Target, carbon monoxide dehydrogenase subunit G (CoxG) from bacteria: MEIEKTLAFAAPPTRIWALLLDPEVMGGCVPGMQSIEVVSPTEYKALMAVKIAFVSAKFRLRTTILEQRAPCYLRCEGTGEDASVASSLKQQSEMFLTEQADGGTQLRVKVRVDVLGRLGSFGLSIMKTKADRMWDEFGQKLADRIESQQATPVEPVAPETAPTPPALPLAEPGAVQPGLPERPSSAIGAEAAPLRSEKIGWGPRLLRALAKHGAPIGERHIRIELVRNGATVTVHLPMEAAGECAALLRDCLRATTKESA

Starting binder, a 122-residue nanobody: QVQLVESGGGVVQAGGSLRLSCAASGSSFKILAMAWYRQAPGNVRRLVAAINFIFDRTNYEDSVRGRFTISRDNAENTVSLQMNSLKPEDTAIYYCNVSYFDESDEEIGDSWGQGTQVTVSS

This is the structural model for those sequences.
């Protein structure tokens, strides 16, 4: 069965790209997603519940990223199995992000799915109708997520590495005269800075740590498990990533303390 | 749209039996599943039993398993609920539900019956 969807979002392609690769975002936006396990920079396992006509399937999915050209193209393939409905699936997907004239993004998705076993007894028309509804729901949830982040009034925690360019200790007084406010205004191209809600969230940070250090191979490793909006996201990292994990945990605890307060 | 006609409710003594029936009618539709729900006073409507017409799979609430049997008629778009060994706590309004594919709109929809009262006296 083949599905092509076009979705539009009021955010630039780099933002949509980051959201699509963020396992917390995907866990909250994909209908029926119960857990996501990040196995490597390019390999994911997931548990997805699909209900149709009082038949509940829980597909164990494995997805591999075959090609990515940030921020505009993603190609994946995957398999899924559920013994309770004696069914399996194979999928191939492509995602195309195109910047629109208004600075938004058009996301075009092409998915080919082969369904084997008893779920095929529903027929292609019924399965395609269900899948199309799930894509519409995903699009709506992602759009809602984008809108809520743009409406956040509180400035998020900034990276601490922005050193102030205060007066240079060696600043020469005579060289800078004028009441020029040097405005050089090197604020050139400083758009109205987006709210700090654009700082990288914990999902992309974990993926970056995984890409830097690789997937764990030995018996000892770091397992990070986060529960958000009823979805569980699990990432396995080698011990070499302990610094990044500790920094992430501190930032998460700081954010939680502020929300509680 | 798909319409449902329910029958078979009534009053019965504890330990007795009742058979509920529900027939679906309409044009250009394919039944995916039929189900019985019940709602006792002051409670939410809860699934009692369901049958998937594609898989021939049945599902039961734990409290009715072994006592209630959902079945479909081969010649008709009809589901029945045979309720045996009835208890006072089975007293509720029982609702039929159908999940269907509308072949004209290519949409998945559902319809509810009006409900039928089942009363089990002790």
């Amino acid at each position: 069965m083949e599905i092509e969807k076009t979705l539009a979002f009021a955010a630039p392609p780099t933002r949509i790209w980051a959201l699509l690769l963020d396992p917390e975002v995907m866990g909250g936006c994909v209908p029926g997603m119960q857990s996501i396990e990040v196995v490597s920079p390019t390999e994911y396992k997931a548990l997805m519940a699909v209900k149709i006509a009082f038949v509940s399937a829980k597909f164990r999915l494995r997805t591999t990223i075959l090609e990515q050209r940030a921020p505009c193209y993603l190609r994946c393939e995957g398999t899924g199995e559920d013994a309770s409905v004696a069914s399996s699936l194979k999928q191939q997907s492509e995602m195309f992000l195109t910047e629109q004239a208004d600075g938004g993004t058009q996301l075009r998705v092409k998915v080919r799915v082969d369904v084997l076993g008893r779920l095929g007894s529903f027929g292609l028309s019924i399965m395609k109708t269900k899948a199309d509804r799930m894509w519409d729901e995903f699009g709506q949830k992602l759009a809602d997520r984008i809108e809520s982040q743009q409406a956040t009034p509180v400035e998020p925690v900034a990276p601490e590495t922005a050193p102030t360019p205060p007066a240079l200790p060696l600043a020469e007084p005579g060289a800078v005269q004028p009441g020029l406010p040097e405005r050089p205004s090197s604020a050139i191209g400083a758009e109205a800075a987006p709210l700090r809600s654009e700082k990288i969230g914990w999902g992309p940070r974990l993926l970056r740590a995984l890409a830097k250090h690789g997937a764990p191979i030995g018996e000892r490793h770091i397992r990070i498990e986060l529960v958000r909006n009823g979805a569980t996201v699990t990432v396995h990292l080698p011990m070499e990533a302990a610094g990044e994990c500790a920094a992430l945990l501190r930032d998460c605890l700081r954010a939680t303390t502020k929300e509680s307060a | 749209q798909v319409q449902l006609v329910e029958s078979g409710g009534g009053v019965v003594q504890a330990g007795g039996s009742l058979r509920l029936s529900c027939a679906a009618s309409g044009s250009s539709f394919k039944i995916l599943a039929m189900a019985w729900y019940r709602q006792a006073p002051g409670n939410v409507r809860r699934l009692v039993a369901a049958i998937n017409f594609i898989f021939d799979r049945t599902n039961y609430e734990d409290s009715v398993r072994g006592r209630f049997t959902i079945s479909r008629d081969n010649a008709e778009n009809t589901v029945s609920l045979q309720m045996n060994s009835l208890k006072p706590e089975d007293t509720a309004i029982y609702y039929c539900n159908v999940s269907y594919f509308d072949e004209s709109d290519e949409e998945i929809g559902d319809s509810w019956g009006q409900g039928t009262q089942v009363t089990v006296s002790s």

The site on CoxG has two main parts: a hydrophobic loop, Ala53 and Phe54, flanked by strand residues Ile52 and Val55, and a helical surface from Arg118 to Arg133, where Phe122 and Ile126 lie among polar and basic side chains. Numbering is sequential along each chain and follows no antibody scheme.

All structures and binding effects here are computed and would need confirming by experiment. Each step edits the parent sequence, meaning the best design so far.

## Step 1: Lys30Tyr

Under Lys30Tyr, predicted affinity falls sharply. In the parent sequence, Lys30 of CDR1 only grazes target Ser121, Phe122 and Ile126. The variant cannot be placed reliably, and those light contacts do not explain so large a loss. The edit is dropped.

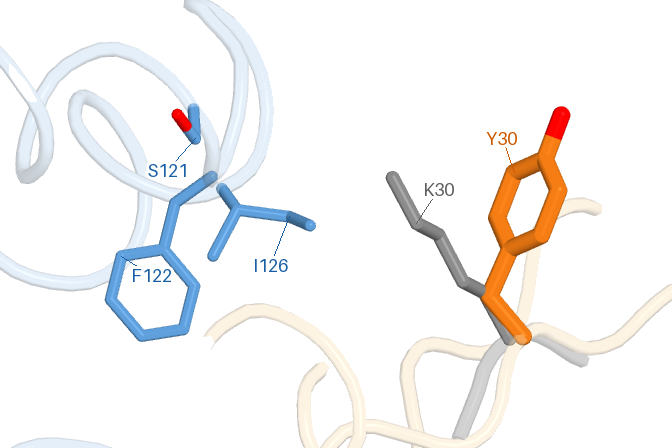
Lys30Tyr beside target Ser121, Phe122 and Ile126, with the old side chain gray, the new one orange and target residues blue. Throughout, dashed lines are the polar contacts of just the one model drawn; a bond that most other predictions lack is treated as absent in the text.

## Step 2: Lys30Ser and Leu32Ile

When Lys30Ser and Leu32Ile are applied, binding is expected to weaken. In CDR1, Ser30 makes no lasting contact, and Ile32 keeps target Ile126 but loses Phe122. In CDR2, Ile54 loses target Ser121 and Phe55 loses target Phe122. New contacts with target Ile52 and a salt bridge from binder Asp56 to target Arg118 apparently fail to offset the looser helix packing. Neither edit is kept.

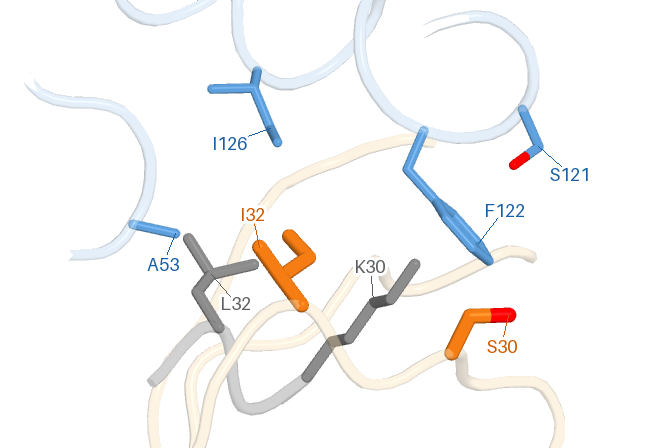
Leu32Ile and Lys30Ser with target Ala53, Ser121, Phe122 and Ile126.

## Step 3: Ala33Ser and Arg57Tyr

In the computational screen, Ala33Ser with Arg57Tyr is predicted to weaken binding greatly. Ala33 of CDR1 rests against target Ala53 and Phe54, while Arg57 of CDR2 hydrogen-bonds to the backbone of target Ser84 and lies near the like charge of target Arg118. A hydroxyl at the hydrophobic loop or a rigid ring at position 57 could be responsible, but the variant has no dependable structure. Both edits are discarded.

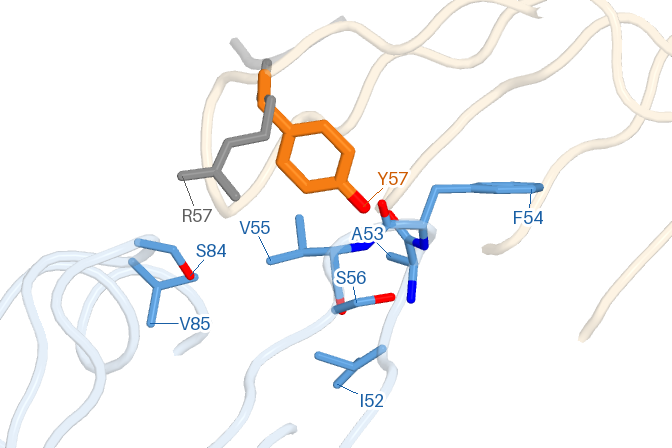
Arg57Tyr laid onto the earlier design's pose, with target Ile52 to Ser56, Ser84 and Val85.

## Step 4: Ile54Leu and Phe55Tyr

Under Ile54Leu and Phe55Tyr, modelled affinity drops steeply. In the parent sequence, Ile54 of CDR2 lies against target Ser121 and Phe122, and its neighbor Phe55 nestles among target Val55, Val85, Arg118, Leu119 and Phe122. The variant's placement is uncertain, and this step alone cannot separate altered branching from the added hydroxyl. The parent sequence stands.

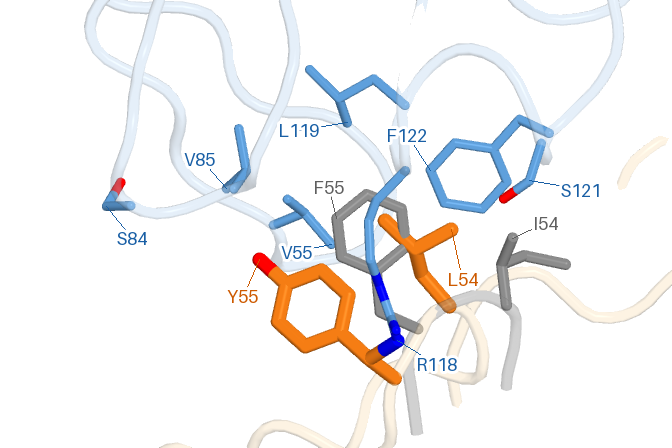
Phe55Tyr and Ile54Leu with target Val55, Val85, Arg118, Leu119, Ser121 and Phe122.

## Step 5: Phe55Tyr

When Phe55Tyr is applied alone, binding is expected to weaken greatly. One hydroxyl is thus enough for a large loss without Ile54Leu. No reliable pose emerges, but the largely nonpolar surroundings of binder Phe55 may offer a hydroxyl neither room nor a hydrogen-bond partner. Phenylalanine stays.

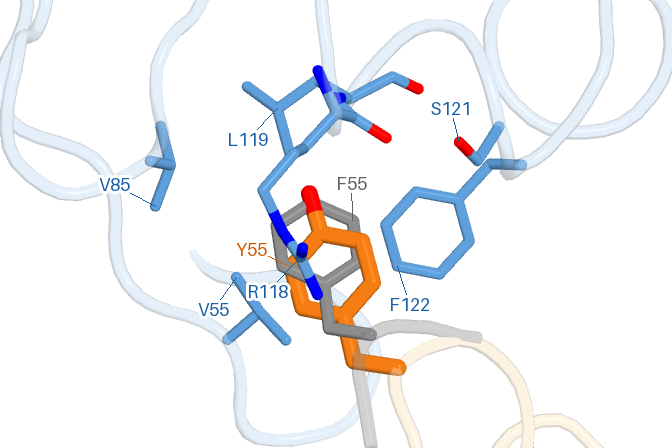
Phe55Tyr among target Val55, Val85, Arg118, Leu119 and Phe122.

## Step 6: Asn52Ser and Ser99Trp

The screen predicts that Asn52Ser with Ser99Trp weakens binding severely. Asn52 of CDR2 hydrogen-bonds to the backbone of target Ala53 and touches target Val55, whereas Ser99 of CDR3 has no consistent contact. Serine may be too short for that bond, or tryptophan too bulky, though the variant's geometry is unresolved. Neither edit carries forward.

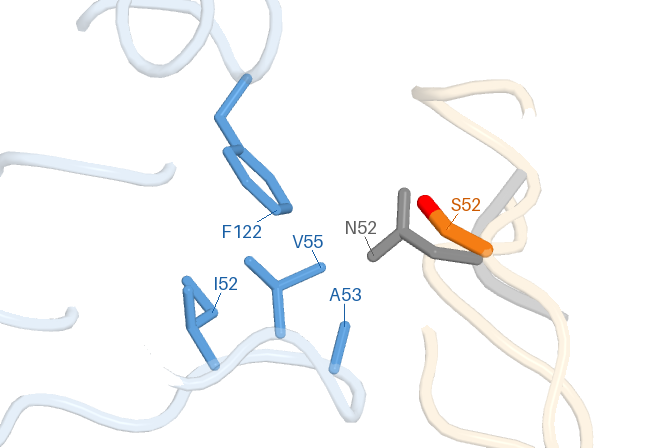
Asn52Ser laid onto the earlier design's pose, with target Ile52, Ala53, Val55 and Phe122.

## Step 7: Phe55Lys and Ser99Asn

Under Phe55Lys and Ser99Asn, computed affinity moves far downward. Lysine puts a charge where binder Phe55 meets nonpolar target side chains, which is plausibly costly. Without a trustworthy structure or a separate test, binder Asn99 may also contribute. Both edits are dropped.

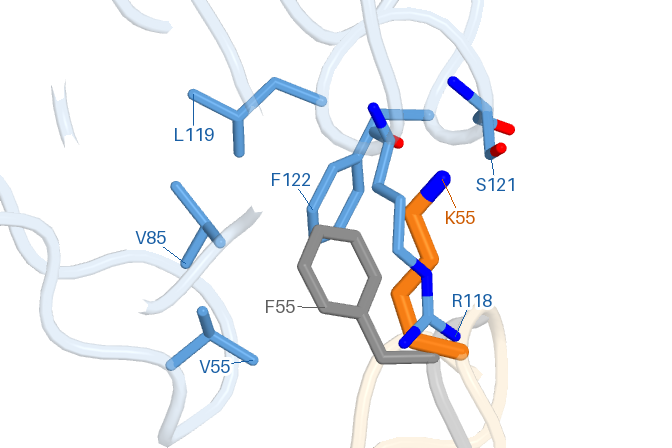
Phe55Lys laid onto the earlier design's pose, with target Val55, Val85, Arg118, Leu119 and Phe122.

## Step 8: Asn59Arg

When Asn59Arg is applied, predicted binding stays about the same. Asn59 of CDR2 hydrogen-bonds to the backbone of target Phe54, while arginine only brushes that residue, so the bond appears dispensable. The parent sequence is retained.

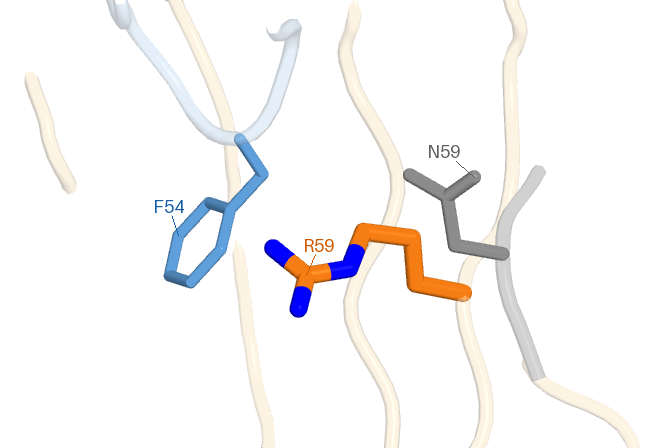
Asn59Arg beside target Phe54.

## Step 9: Ala50Phe and Phe101Ile

In the screen, Ala50Phe with Phe101Ile is predicted to bind much more weakly. Ala50 of CDR2 sits against target Phe54, and Phe101 of CDR3 covers target Ser125 and Ile126. A ring at position 50 may crowd the target loop, and isoleucine may cover less of the helix, but no reliable model distinguishes these possibilities. Neither edit is kept.

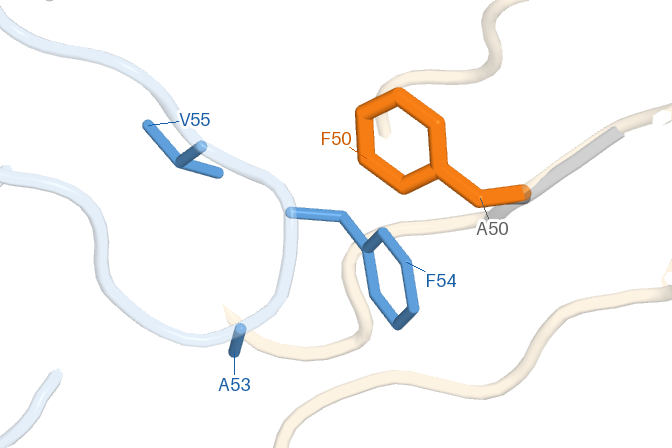
Ala50Phe laid onto the earlier design's pose, with target Ala53, Phe54 and Val55.

## Step 10: Phe55Tyr and Phe101Tyr

Under Phe55Tyr and Phe101Tyr, predicted affinity declines. Both binder rings face the target's helical surface in the parent sequence, and each gains a hydroxyl. The loss is smaller than with Phe55Tyr alone, a difference the uncertain pose cannot explain. The pair is discarded.

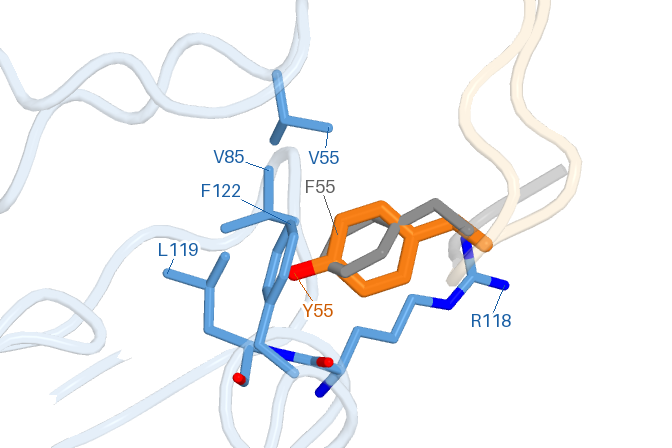
Phe55Tyr with target Val55, Val85, Arg118, Leu119 and Phe122.

## Step 11: Leu32Val and Phe55Leu

When Leu32Val and Phe55Leu are applied, binding is expected to weaken sharply. Binder Leu32 and Phe55 both press against target Phe122. Their replacements are hydrophobic but smaller, suggesting that size and shape matter too, although the variant cannot be positioned with confidence. The parent sequence is unchanged.

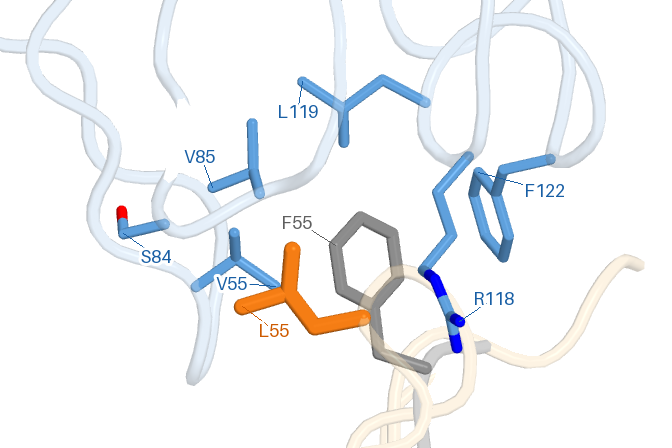
Phe55Leu with target Val55, Ser84, Val85, Arg118, Leu119 and Phe122.

## Step 12: Ile108Leu

The screen predicts that Ile108Leu strengthens binding. Ile108 of CDR3 contacts target Thr129 and forms a backbone hydrogen bond with target Arg133. Leucine keeps both and adds packing against target Lys130 and Arg133, while binder Lys30 settles onto target Ile126. Branching farther from the backbone probably helps it reach the aliphatic stems of these basic residues. The edit enters the parent sequence.

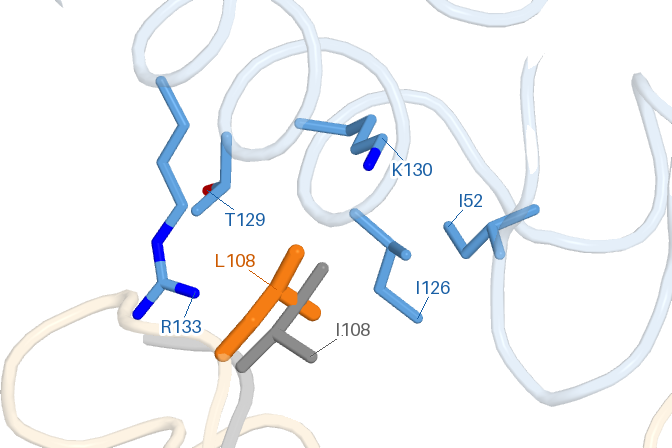
Ile108Leu with target Ile52, Ile126, Thr129, Lys130 and Arg133.

## Step 13: Arg57Glu and Gly109Leu

Under Arg57Glu and Gly109Leu, modelled affinity rises. In the current parent sequence, Arg57 only skims target Val55, Ser84 and Val85; glutamate instead forms a salt bridge with target Arg118. In CDR3, Leu109 lightly touches target Arg133, where glycine makes no steady contact. Binder Phe55 loses its packing with target Val85 and Leu119 and its backbone hydrogen bond to target Arg118. Charge complementarity is a plausible source of the gain, but neither edit is tested alone. Both carry forward.

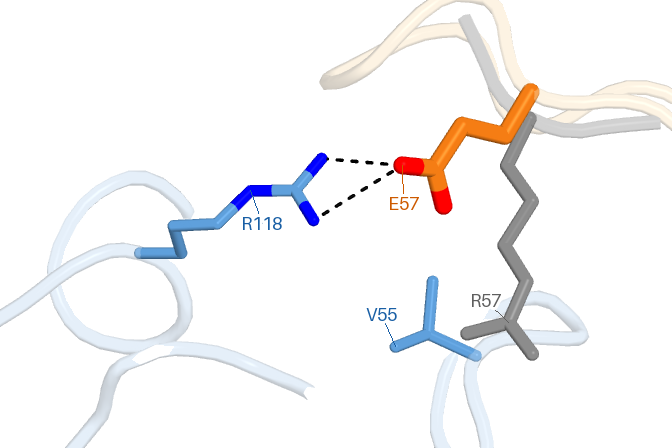
Arg57Glu with target Val55 and Arg118, the old binder laid onto the new pose.

## Step 14: Ala33Gly and Asn59Tyr

When Ala33Gly and Asn59Tyr are applied, binding is expected to strengthen. Binder Gly33 touches target Ala53 and Phe54 more lightly than alanine does. Binder Asn59 by now only grazes target Phe54, and tyrosine adds a slight contact with target Val55. Target Phe54 gains binder Ser99 as a partner and loses framework Leu47, while binder Phe55 regains target Leu119. Removing a methyl group may let the target loop reseat, though the two edits cannot be separated. Both are kept.

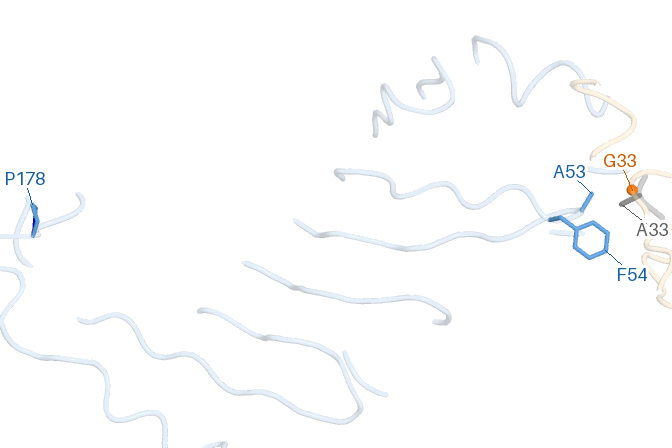
Ala33Gly with target Ala53, Phe54 and Pro178.

## The resulting design

The best design combines Ala33Gly, Arg57Glu, Asn59Tyr, Ile108Leu and Gly109Leu. It has a confidently modelled interface and is predicted to bind far better than the start.

Final sequence: QVQLVESGGGVVQAGGSLRLSCAASGSSFKILGMAWYRQAPGNVRRLVAAINFIFDETYYEDSVRGRFTISRDNAENTVSLQMNSLKPEDTAIYYCNVSYFDESDEELLDSWGQGTQVTVSS

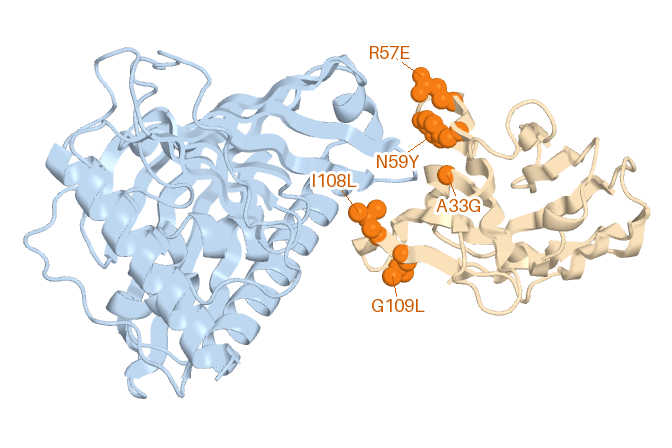
The final complex, with the target pale blue, the binder pale orange and side chains that differ from the start as orange spheres.

## What the predictions favor

Around target Phe54, the predictions favor a cradle of small binder residues (Gly33, Ala35, Ala50 and Ser99), joined by framework Tyr37, with binder Asn52 bonded to the loop's backbone. Every variant that enlarges binder position 33, 50 or 99 fares much worse, although each carries a second edit. Position 59 is more tolerant.

Along the target's helical surface, they favor hydrophobic packing from binder Leu32, Ile54, Phe55 and Phe101, with leucine over isoleucine at 108. At its basic ends they favor acidic partners: binder Glu57 pairs with target Arg118, and the unedited binder Glu107 with target Arg133. They argue against replacing binder Lys30 and, above all, Phe55, where every variant tried lowers predicted binding and a single added hydroxyl is enough to do so.